Exploring nanobody mutations against a Brachyspira hampsonii protein

The target is the polymerase beta nucleotidyltransferase domain-containing protein from Brachyspira hampsonii.

Target sequence, possibly a single domain: MPFIQKQIILKKLEKEGANKITIFGSFVKKEKSVFNDKSDIDILVNFKETKSMFEIMRIKNELEQMLSRKVDLVPENSIKDYMIESIEENKEVLL

Starting nanobody binder, numbered sequentially along the chain: DVQLQASGGGSVQAGGSLRLSCVASQNISDFIVMGWYRQVPGSQRERVALIAGGATSYAGSVEGRFTISRDNAKNSIYLQMNNLKPEDSAVYYCRAFLNSFYWGQGTQVTVSS

Here is the predicted structure of the unmutated complex.
Amino acid sequence: MPFIQKQIILKKLEKEGANKITIFGSFVKKEKSVFNDKSDIDILVNFKETKSMFEIMRIKNELEQMLSRKVDLVPENSIKDYMIESIEENKEVLL
Amino acid sequence: DVQLQASGGGSVQAGGSLRLSCVASQNISDFIVMGWYRQVPGSQRERVALIAGGATSYAGSVEGRFTISRDNAKNSIYLQMNNLKPEDSAVYYCRAFLNSFYWGQGTQVTVSS
């Protein structure tokens, strides 16, 4: 069930100072099969205060350990044009 | 400094029950996620059960037999293990994330056929 993954993402990123959190991409559609597949989780995030690259990597790695899968943690200032359509089509706003 | 103490392990016959407890040194409502892991000698630790924000998750091999629960007043999580099987024999660890990952000491569970 994706609920525990959403709770982990929400609680972790809020504690790191995030004020916007959005899951996007194919993981948004995966409800019942989350435990049975290894789909990456794509996360768009904004932090109240800018994080260094080392801090972003630490947060990403900790999320990957808690979620047991690959995480793409994308700060809002790192959005690329090719991501915009995917974000708008398949997103779930958590914060 | 966060400390986790796991207890409640022991020996039982197959089909029996045990309850594990993990007491934290601080308020567990502050933890992002807590859970139970187990390890058989020569293998990596495997996830058994997680609890976060009222949501729970179980490994497929224990679903329906094990229940994780939380008591914020006692700063504790529990693992109720029912219908135990010999393959459930392992050292059980609790784990939590607050500002980093913390592991409790292991508690041995041994299930005889």
């Amino acid at each position: 069930m994706p609920f525990i993954q959403k709770q982990i993402i929400l609680k972790k990123l809020e504690k790191e100072g995030a004020n916007k959190i959005t899951i996007f991409g194919s993981f948004v559609k995966k409800e019942k099969s989350v435990f049975n597949d290894k789909s990456d989780i794509d996360i768009l995030v904004n932090f109240k205060e800018t994080k260094s690259m080392f801090e972003i990597m630490r947060i990403k790695n900790e999320l990957e350990q808690m979620l047991s899968r690959k995480v793409d943690l994308v700060p809002e200032n790192s959005i690329k044009d090719y991501m915009i359509e995917s974000i708008e089509e398949n997103k779930e706003v958590l914060l | 400094d966060v400390q986790l103490q796991a207890s409640g392990g022991g020996s039982v016959q197959a089909g029996g029950s045990l309850r594990l407890s993990c007491v934290a040194s601080q308020n567990i409502s502050d933890f992002i996620v807590m859970g139970w892991y187990r390890q058989v000698p020569g293998s990596q630790r495997e996830r058994v059960a997680l609890i976060a924000g009222g949501a729970t998750s179980y490994a497929g091999s224990v679903e329906g037999r094990f229940t994780i629960s939380r008591d914020n007043a006692k700063n504790s999580i529990y693992l109720q293990m029912n219908n135990l099987k010999p393959e459930d024999s392992a050292v059980y660890y609790c784990r939590a994330f607050l500002n980093s990952f913390y592991w409790g000491q292991g508690t041995q569970v041994t299930v005889s056929s």

Every structure and outcome here comes from computation rather than measurement.

Q: Binder A52 rests against target I4, and binder L98 grazes target K15. Does A52Y+L98T improve predicted affinity?

A: No, predicted affinity drops sharply, and no reliable pose emerges. Tyrosine may be too bulky beside target I4, but either mutation could be responsible.

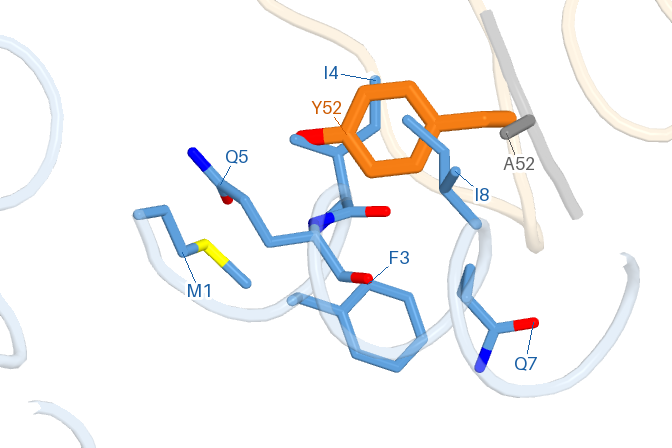
A52Y is overlaid on the earlier pose near target I4, Q7 and I8, with the old side chain gray, the new orange and target residues blue. In every panel, a dashed line is a polar contact in that particular model; the text follows the consensus of the predictions, so the two can differ.

Q: Binder G53, in CDR2, lightly touches target Q7 and K11. Does G53D compromise predicted recognition?

A: No, predicted recognition improves, and this design becomes the parent sequence. The aspartate forms a salt bridge with target K11, which also gains hydrogen bonds to the backbone of binder S29 and F31. Pairing opposite charges probably helps hold the lysine in place.

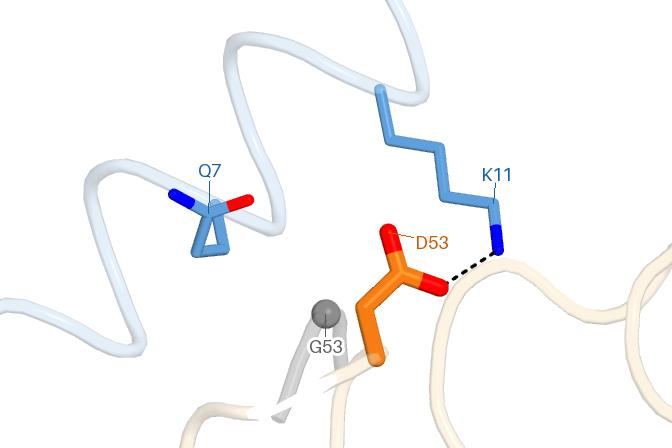
G53D is shown with target Q7 and K11.

Q: Binder L98, in CDR3, just reaches target K15. True or false: L98D and the parent sequence are predicted to bind about equally?

A: False; the variant is predicted to bind worse. D98 makes no salt bridge with target K15, and binder S29 and F31 lose their hydrogen bonds to target K11. A nearby lysine apparently does not guarantee a useful charge pair.

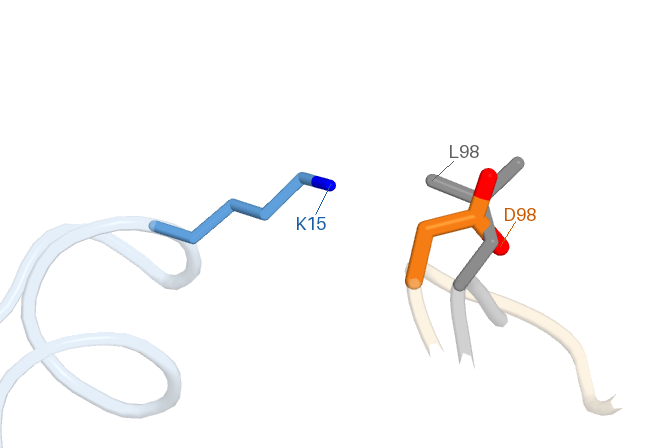
L98D appears beside target K15.

Q: Binder S29 hydrogen-bonds through its backbone to target K11, while binder G54 has no lasting contact. Where does S29D+G54D stand in predicted binding?

A: Ahead of the parent sequence, which it replaces. D29 only brushes target K11 and K15, and D54 finds no steady partner. Longer-range attraction to this lysine-rich helix may explain the gain, though neither mutation can be credited alone.

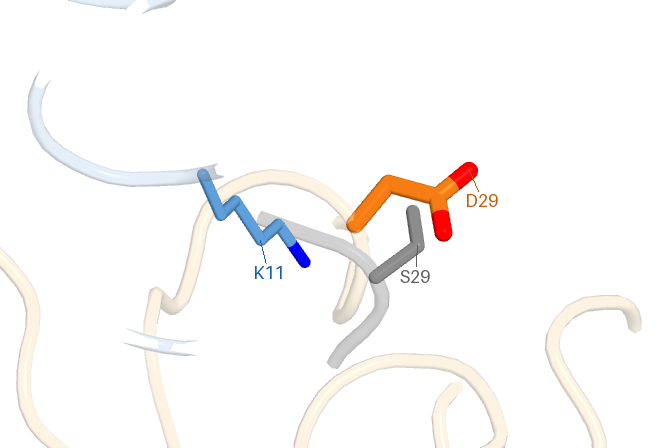
S29D is shown near target K11.

Q: Binder L50 lies against target I4. How is L50K expected to bind compared with the parent sequence?

A: Far more weakly, in the prediction. K50 hydrogen-bonds to the backbone of target M66 but gives up the I4 contact. That bond probably cannot repay the cost of putting a charge on a hydrophobic patch.

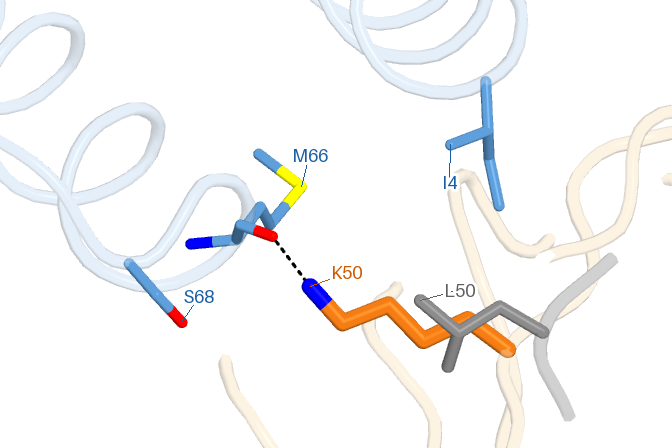
L50K is drawn with target I4, M66 and S68.

Q: Binder I51 skims target I4, while binder D53 bonds with target Q7 and K11. I51R+D53M: keep or toss?

A: Toss; predicted binding worsens. R51 still only skims I4, and M53 touches Q7 and K11 without the hydrogen bond or salt bridge. Losing those bonds is a likely cause, although the arginine may contribute.

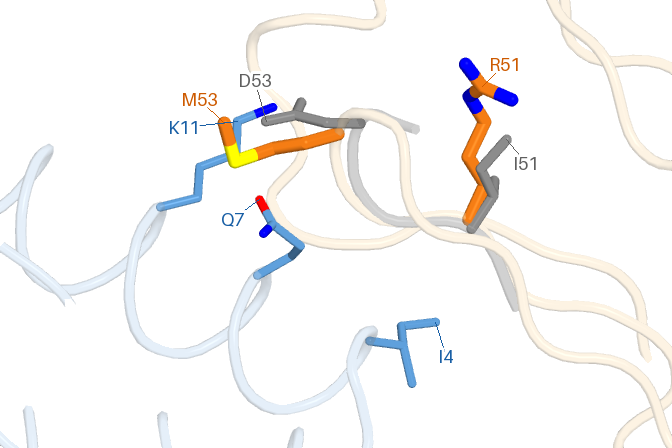
I51R+D53M is shown with target I4, Q7 and K11.

Q: The backbone of binder F31, in CDR1, hydrogen-bonds to target K11. Could you tell me whether F31V improves predicted affinity?

A: No, predicted affinity drops. V31 loses the bond and scarcely meets K11. Since the bond involves the backbone, the phenylalanine ring may help by shaping the loop.

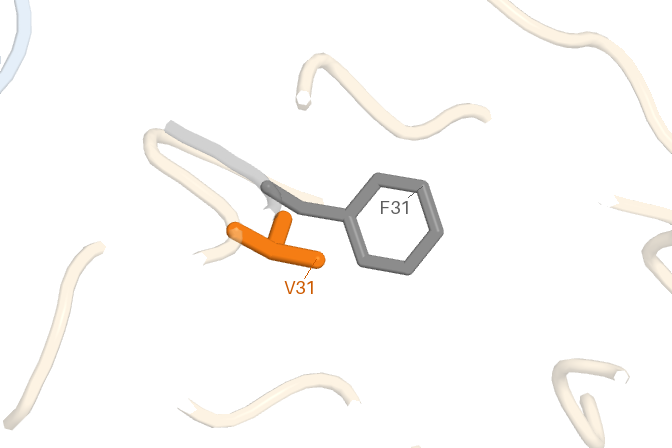
F31V is shown with no target residue close enough to draw.

Q: Binder F97, in CDR3, sits against target E62 and M66. Does F97D compromise predicted recognition?

A: No, predicted recognition is about the same, and the parent sequence stays. D97 keeps M66 but loses E62, while binder L50, S57 and A59 gain contact with target F35. These shifts may offset one another.

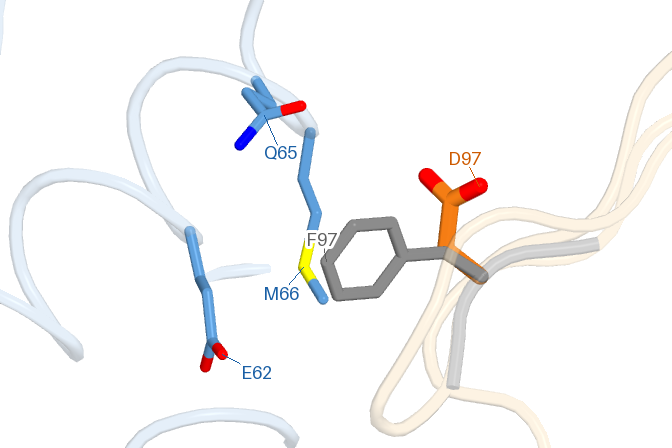
F97D appears with target E62, Q65 and M66.

Q: Binder D54 has no consistent target contact. True or false: D54R leaves predicted binding about equal?

A: False; predicted binding is far worse. R54 has no steady partner either, so direct contacts do not explain the drop. The reversed charge may be repelled by the target's lysines.

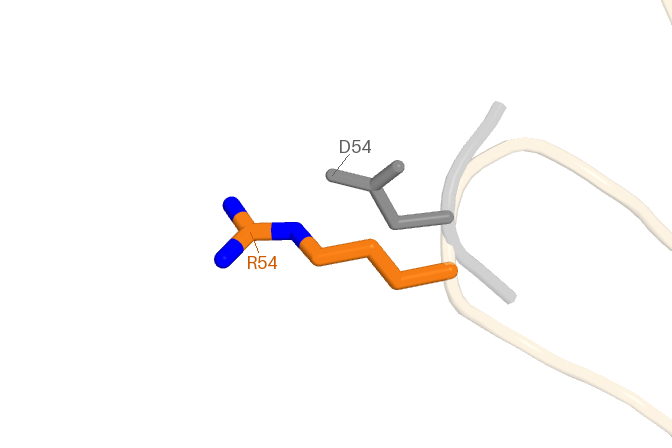
D54R is shown with no target residue within drawing range.

Q: Binder L50 contacts target I4. Where does L50D stand relative to the parent sequence?

A: Behind it in predicted binding. The nanobody adopts a different pose, with D50 against target F3 and I4. A carboxylate is probably a poor match for these nonpolar side chains.

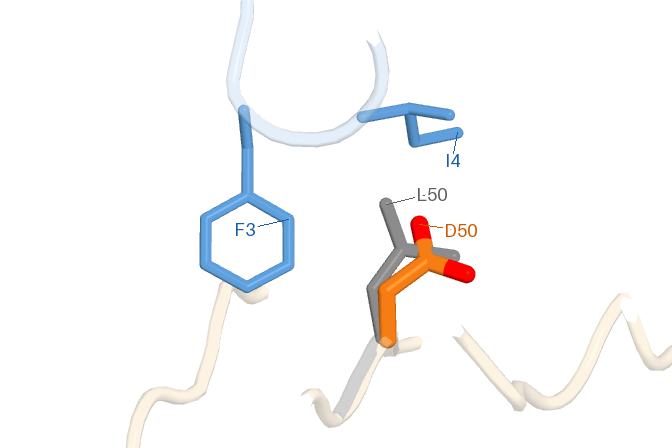
L50D is shown by target F3 and I4, with the old binder overlaid on the new pose.

Q: Binder S57, in CDR2, touches target I4. How is S57A expected to bind compared with the parent sequence?

A: It is predicted to bind more tightly, and becomes the parent sequence. A57 keeps I4 and, along with binder L50 and A59, picks up F35 in a target loop. Removing the hydroxyl probably suits this hydrophobic spot.

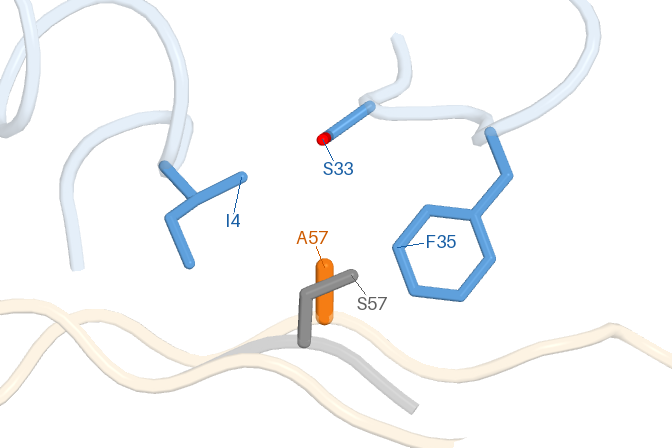
S57A is drawn with target I4, S33 and F35.

Q: Binder F97 leans on target E62 and M66. F97Y: keep or toss?

A: Either; predicted binding is essentially unaffected, and the parent sequence retains F97. Tyrosine preserves both contacts, suggesting that its ring does the same job and its hydroxyl adds little.

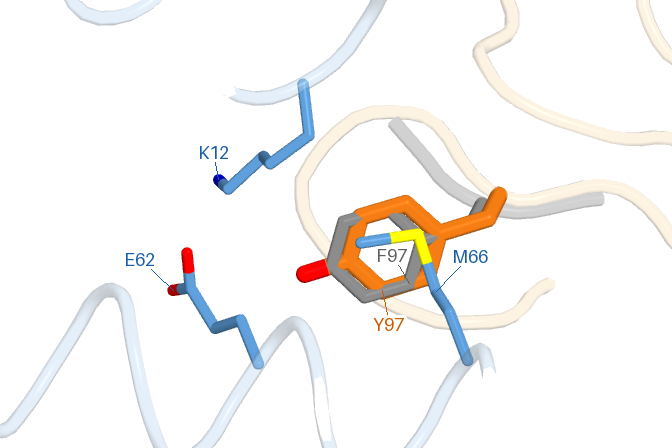
F97Y appears with target K12, E62 and M66.

Q: Binder L50 now touches target I4 and F35. Does L50E improve predicted affinity?

A: No, predicted affinity falls steeply. The pose changes, leaving E50 against target F3 and I4. With lysine, aspartate and glutamate all unfavorable, this position seems to reject charge of either sign.

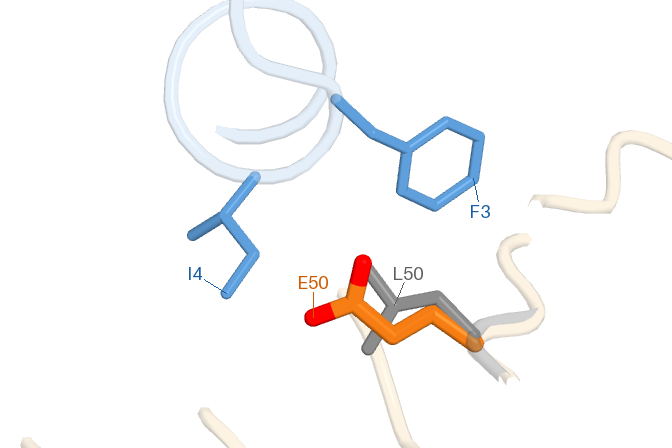
L50E is shown by target F3 and I4, with the old binder laid over the new pose.

Q: Binder D54 lacks a steady contact, and binder L98 grazes target K15. Does D54R+L98V compromise predicted recognition?

A: Yes, predicted recognition suffers. V98 gains a backbone hydrogen bond to target K15, but binder D53 loses its bonds to target Q7 and K11. R54, still without a partner, is the likelier cause, given its earlier effect alone.

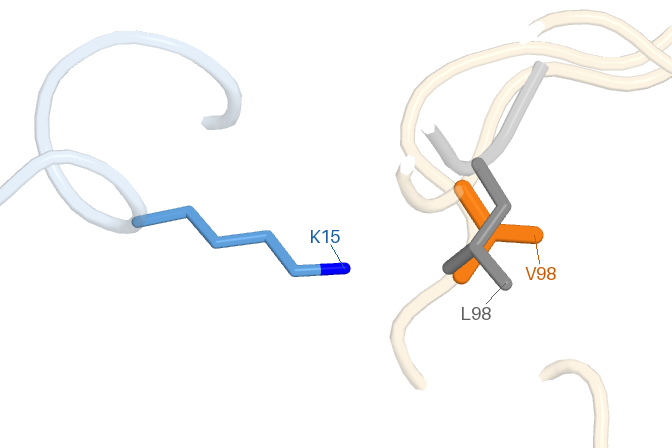
L98V is shown beside target K15.

Q: Binder F97 meets target E62 and M66. True or false: F97H and the parent sequence are predicted to bind about equally?

A: False; the variant is predicted to bind worse. H97 keeps only M66. Aspartate also loses E62 here without a penalty, so that contact alone does not explain the result.

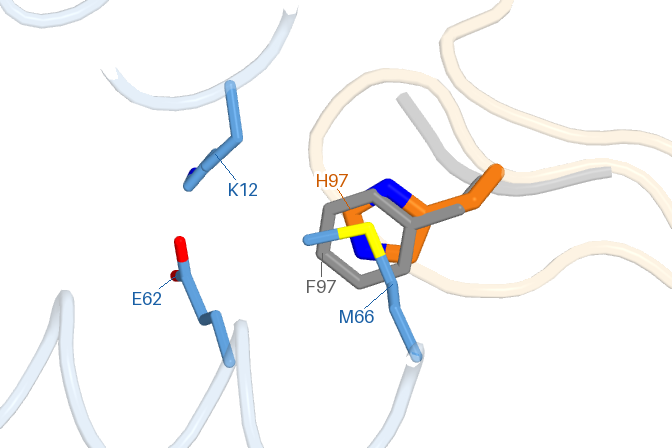
F97H is drawn with target K12, E62 and M66.

Q: Binder A57 lies against target I4 and F35. Where does A57K stand?

A: Far behind the parent sequence in predicted binding. K57 keeps I4, but both it and binder A59 lose target F35. A long, charged side chain probably fits poorly in this hydrophobic spot.

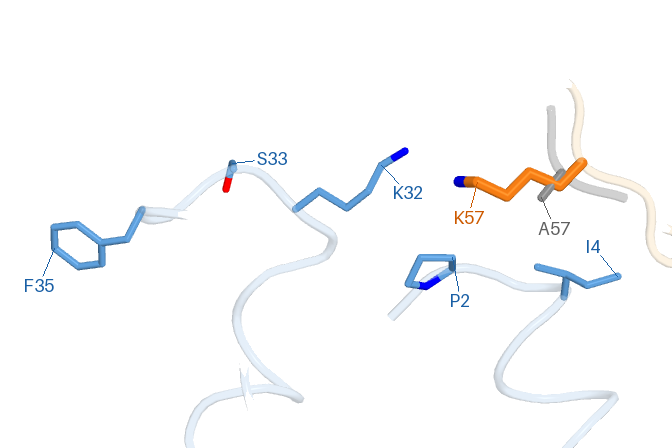
A57K appears with target I4, K32, S33 and F35.

Q: Binder Y58 brushes target F35, and binder F97 rests on target E62 and M66. How is Y58F+F97V expected to bind?

A: It is predicted to bind more weakly than the parent sequence. F58 still brushes F35, and V97 keeps only M66. Binder I32 and V33 lose contact with target K11 and M66, respectively. Looser CDR1 packing may matter, but the mutations' effects cannot be separated.

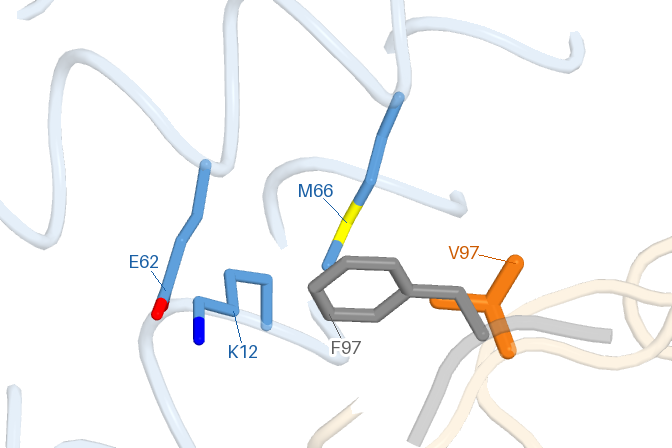
F97V is shown with target K12, E62 and M66.

Q: Binder A55, in CDR2, contacts target I4 and Q7. A55L: keep or toss?

A: Toss; predicted binding worsens. L55 adds target F3, but binder L50 loses target I4 and binder A52 loses target Q7. The larger side chain may hold its neighbors away from the helix.

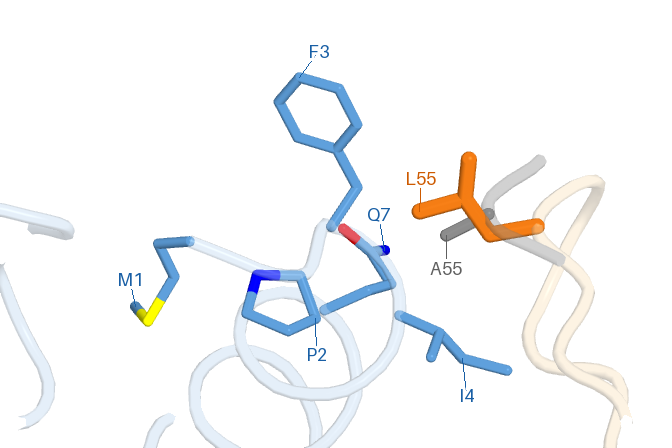
A55L is drawn with target F3, I4 and Q7.

Q: Binder A59, in CDR2, sits against target F35. Does A59S improve predicted affinity?

A: No, predicted affinity is steady, and the parent sequence retains A59. Serine keeps the F35 contact, probably because it is close to alanine in size.

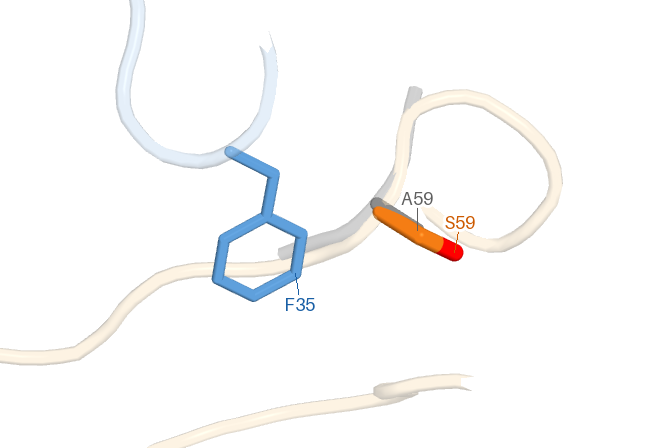
A59S appears beside target F35.

The best design overall carries S29D+G53D+G54D+S57A. It is predicted to bind far better than the starting nanobody, with moderate confidence in the modelled interface.

Final sequence: DVQLQASGGGSVQAGGSLRLSCVASQNIDDFIVMGWYRQVPGSQRERVALIADDATAYAGSVEGRFTISRDNAKNSIYLQMNNLKPEDSAVYYCRAFLNSFYWGQGTQVTVSS

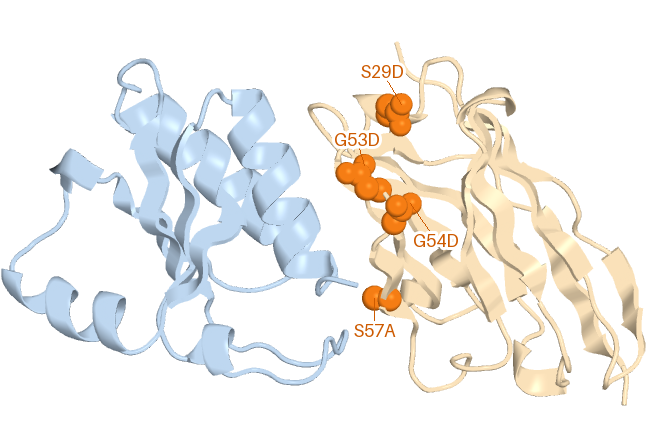
The final complex is shown with the target pale blue, the binder pale orange and the side chains that differ from the start as orange spheres.

The predictions favor nonpolar side chains against target I4 and F35: leucine at binder position 50 and alanine at 55 and 57, while 59 accepts alanine or serine. Near target Q7 and K11, they favor aspartate at 53, phenylalanine at 31 and the added aspartates at 29 and 54, taken together. Binder I32, V33, F97 and F101 cover target M66 and its surroundings, and framework R47 bonds to target F35 and S68. Of these binder positions only 97 is varied, and it tolerates tyrosine or aspartate.

The predictions disfavor charge at binder position 50, arginine at 54, leucine at 55, lysine at 57, valine at 31, histidine at 97 and aspartate at 98. Negative charge seems most useful around target K11, provided the hydrophobic packing beside it stays intact.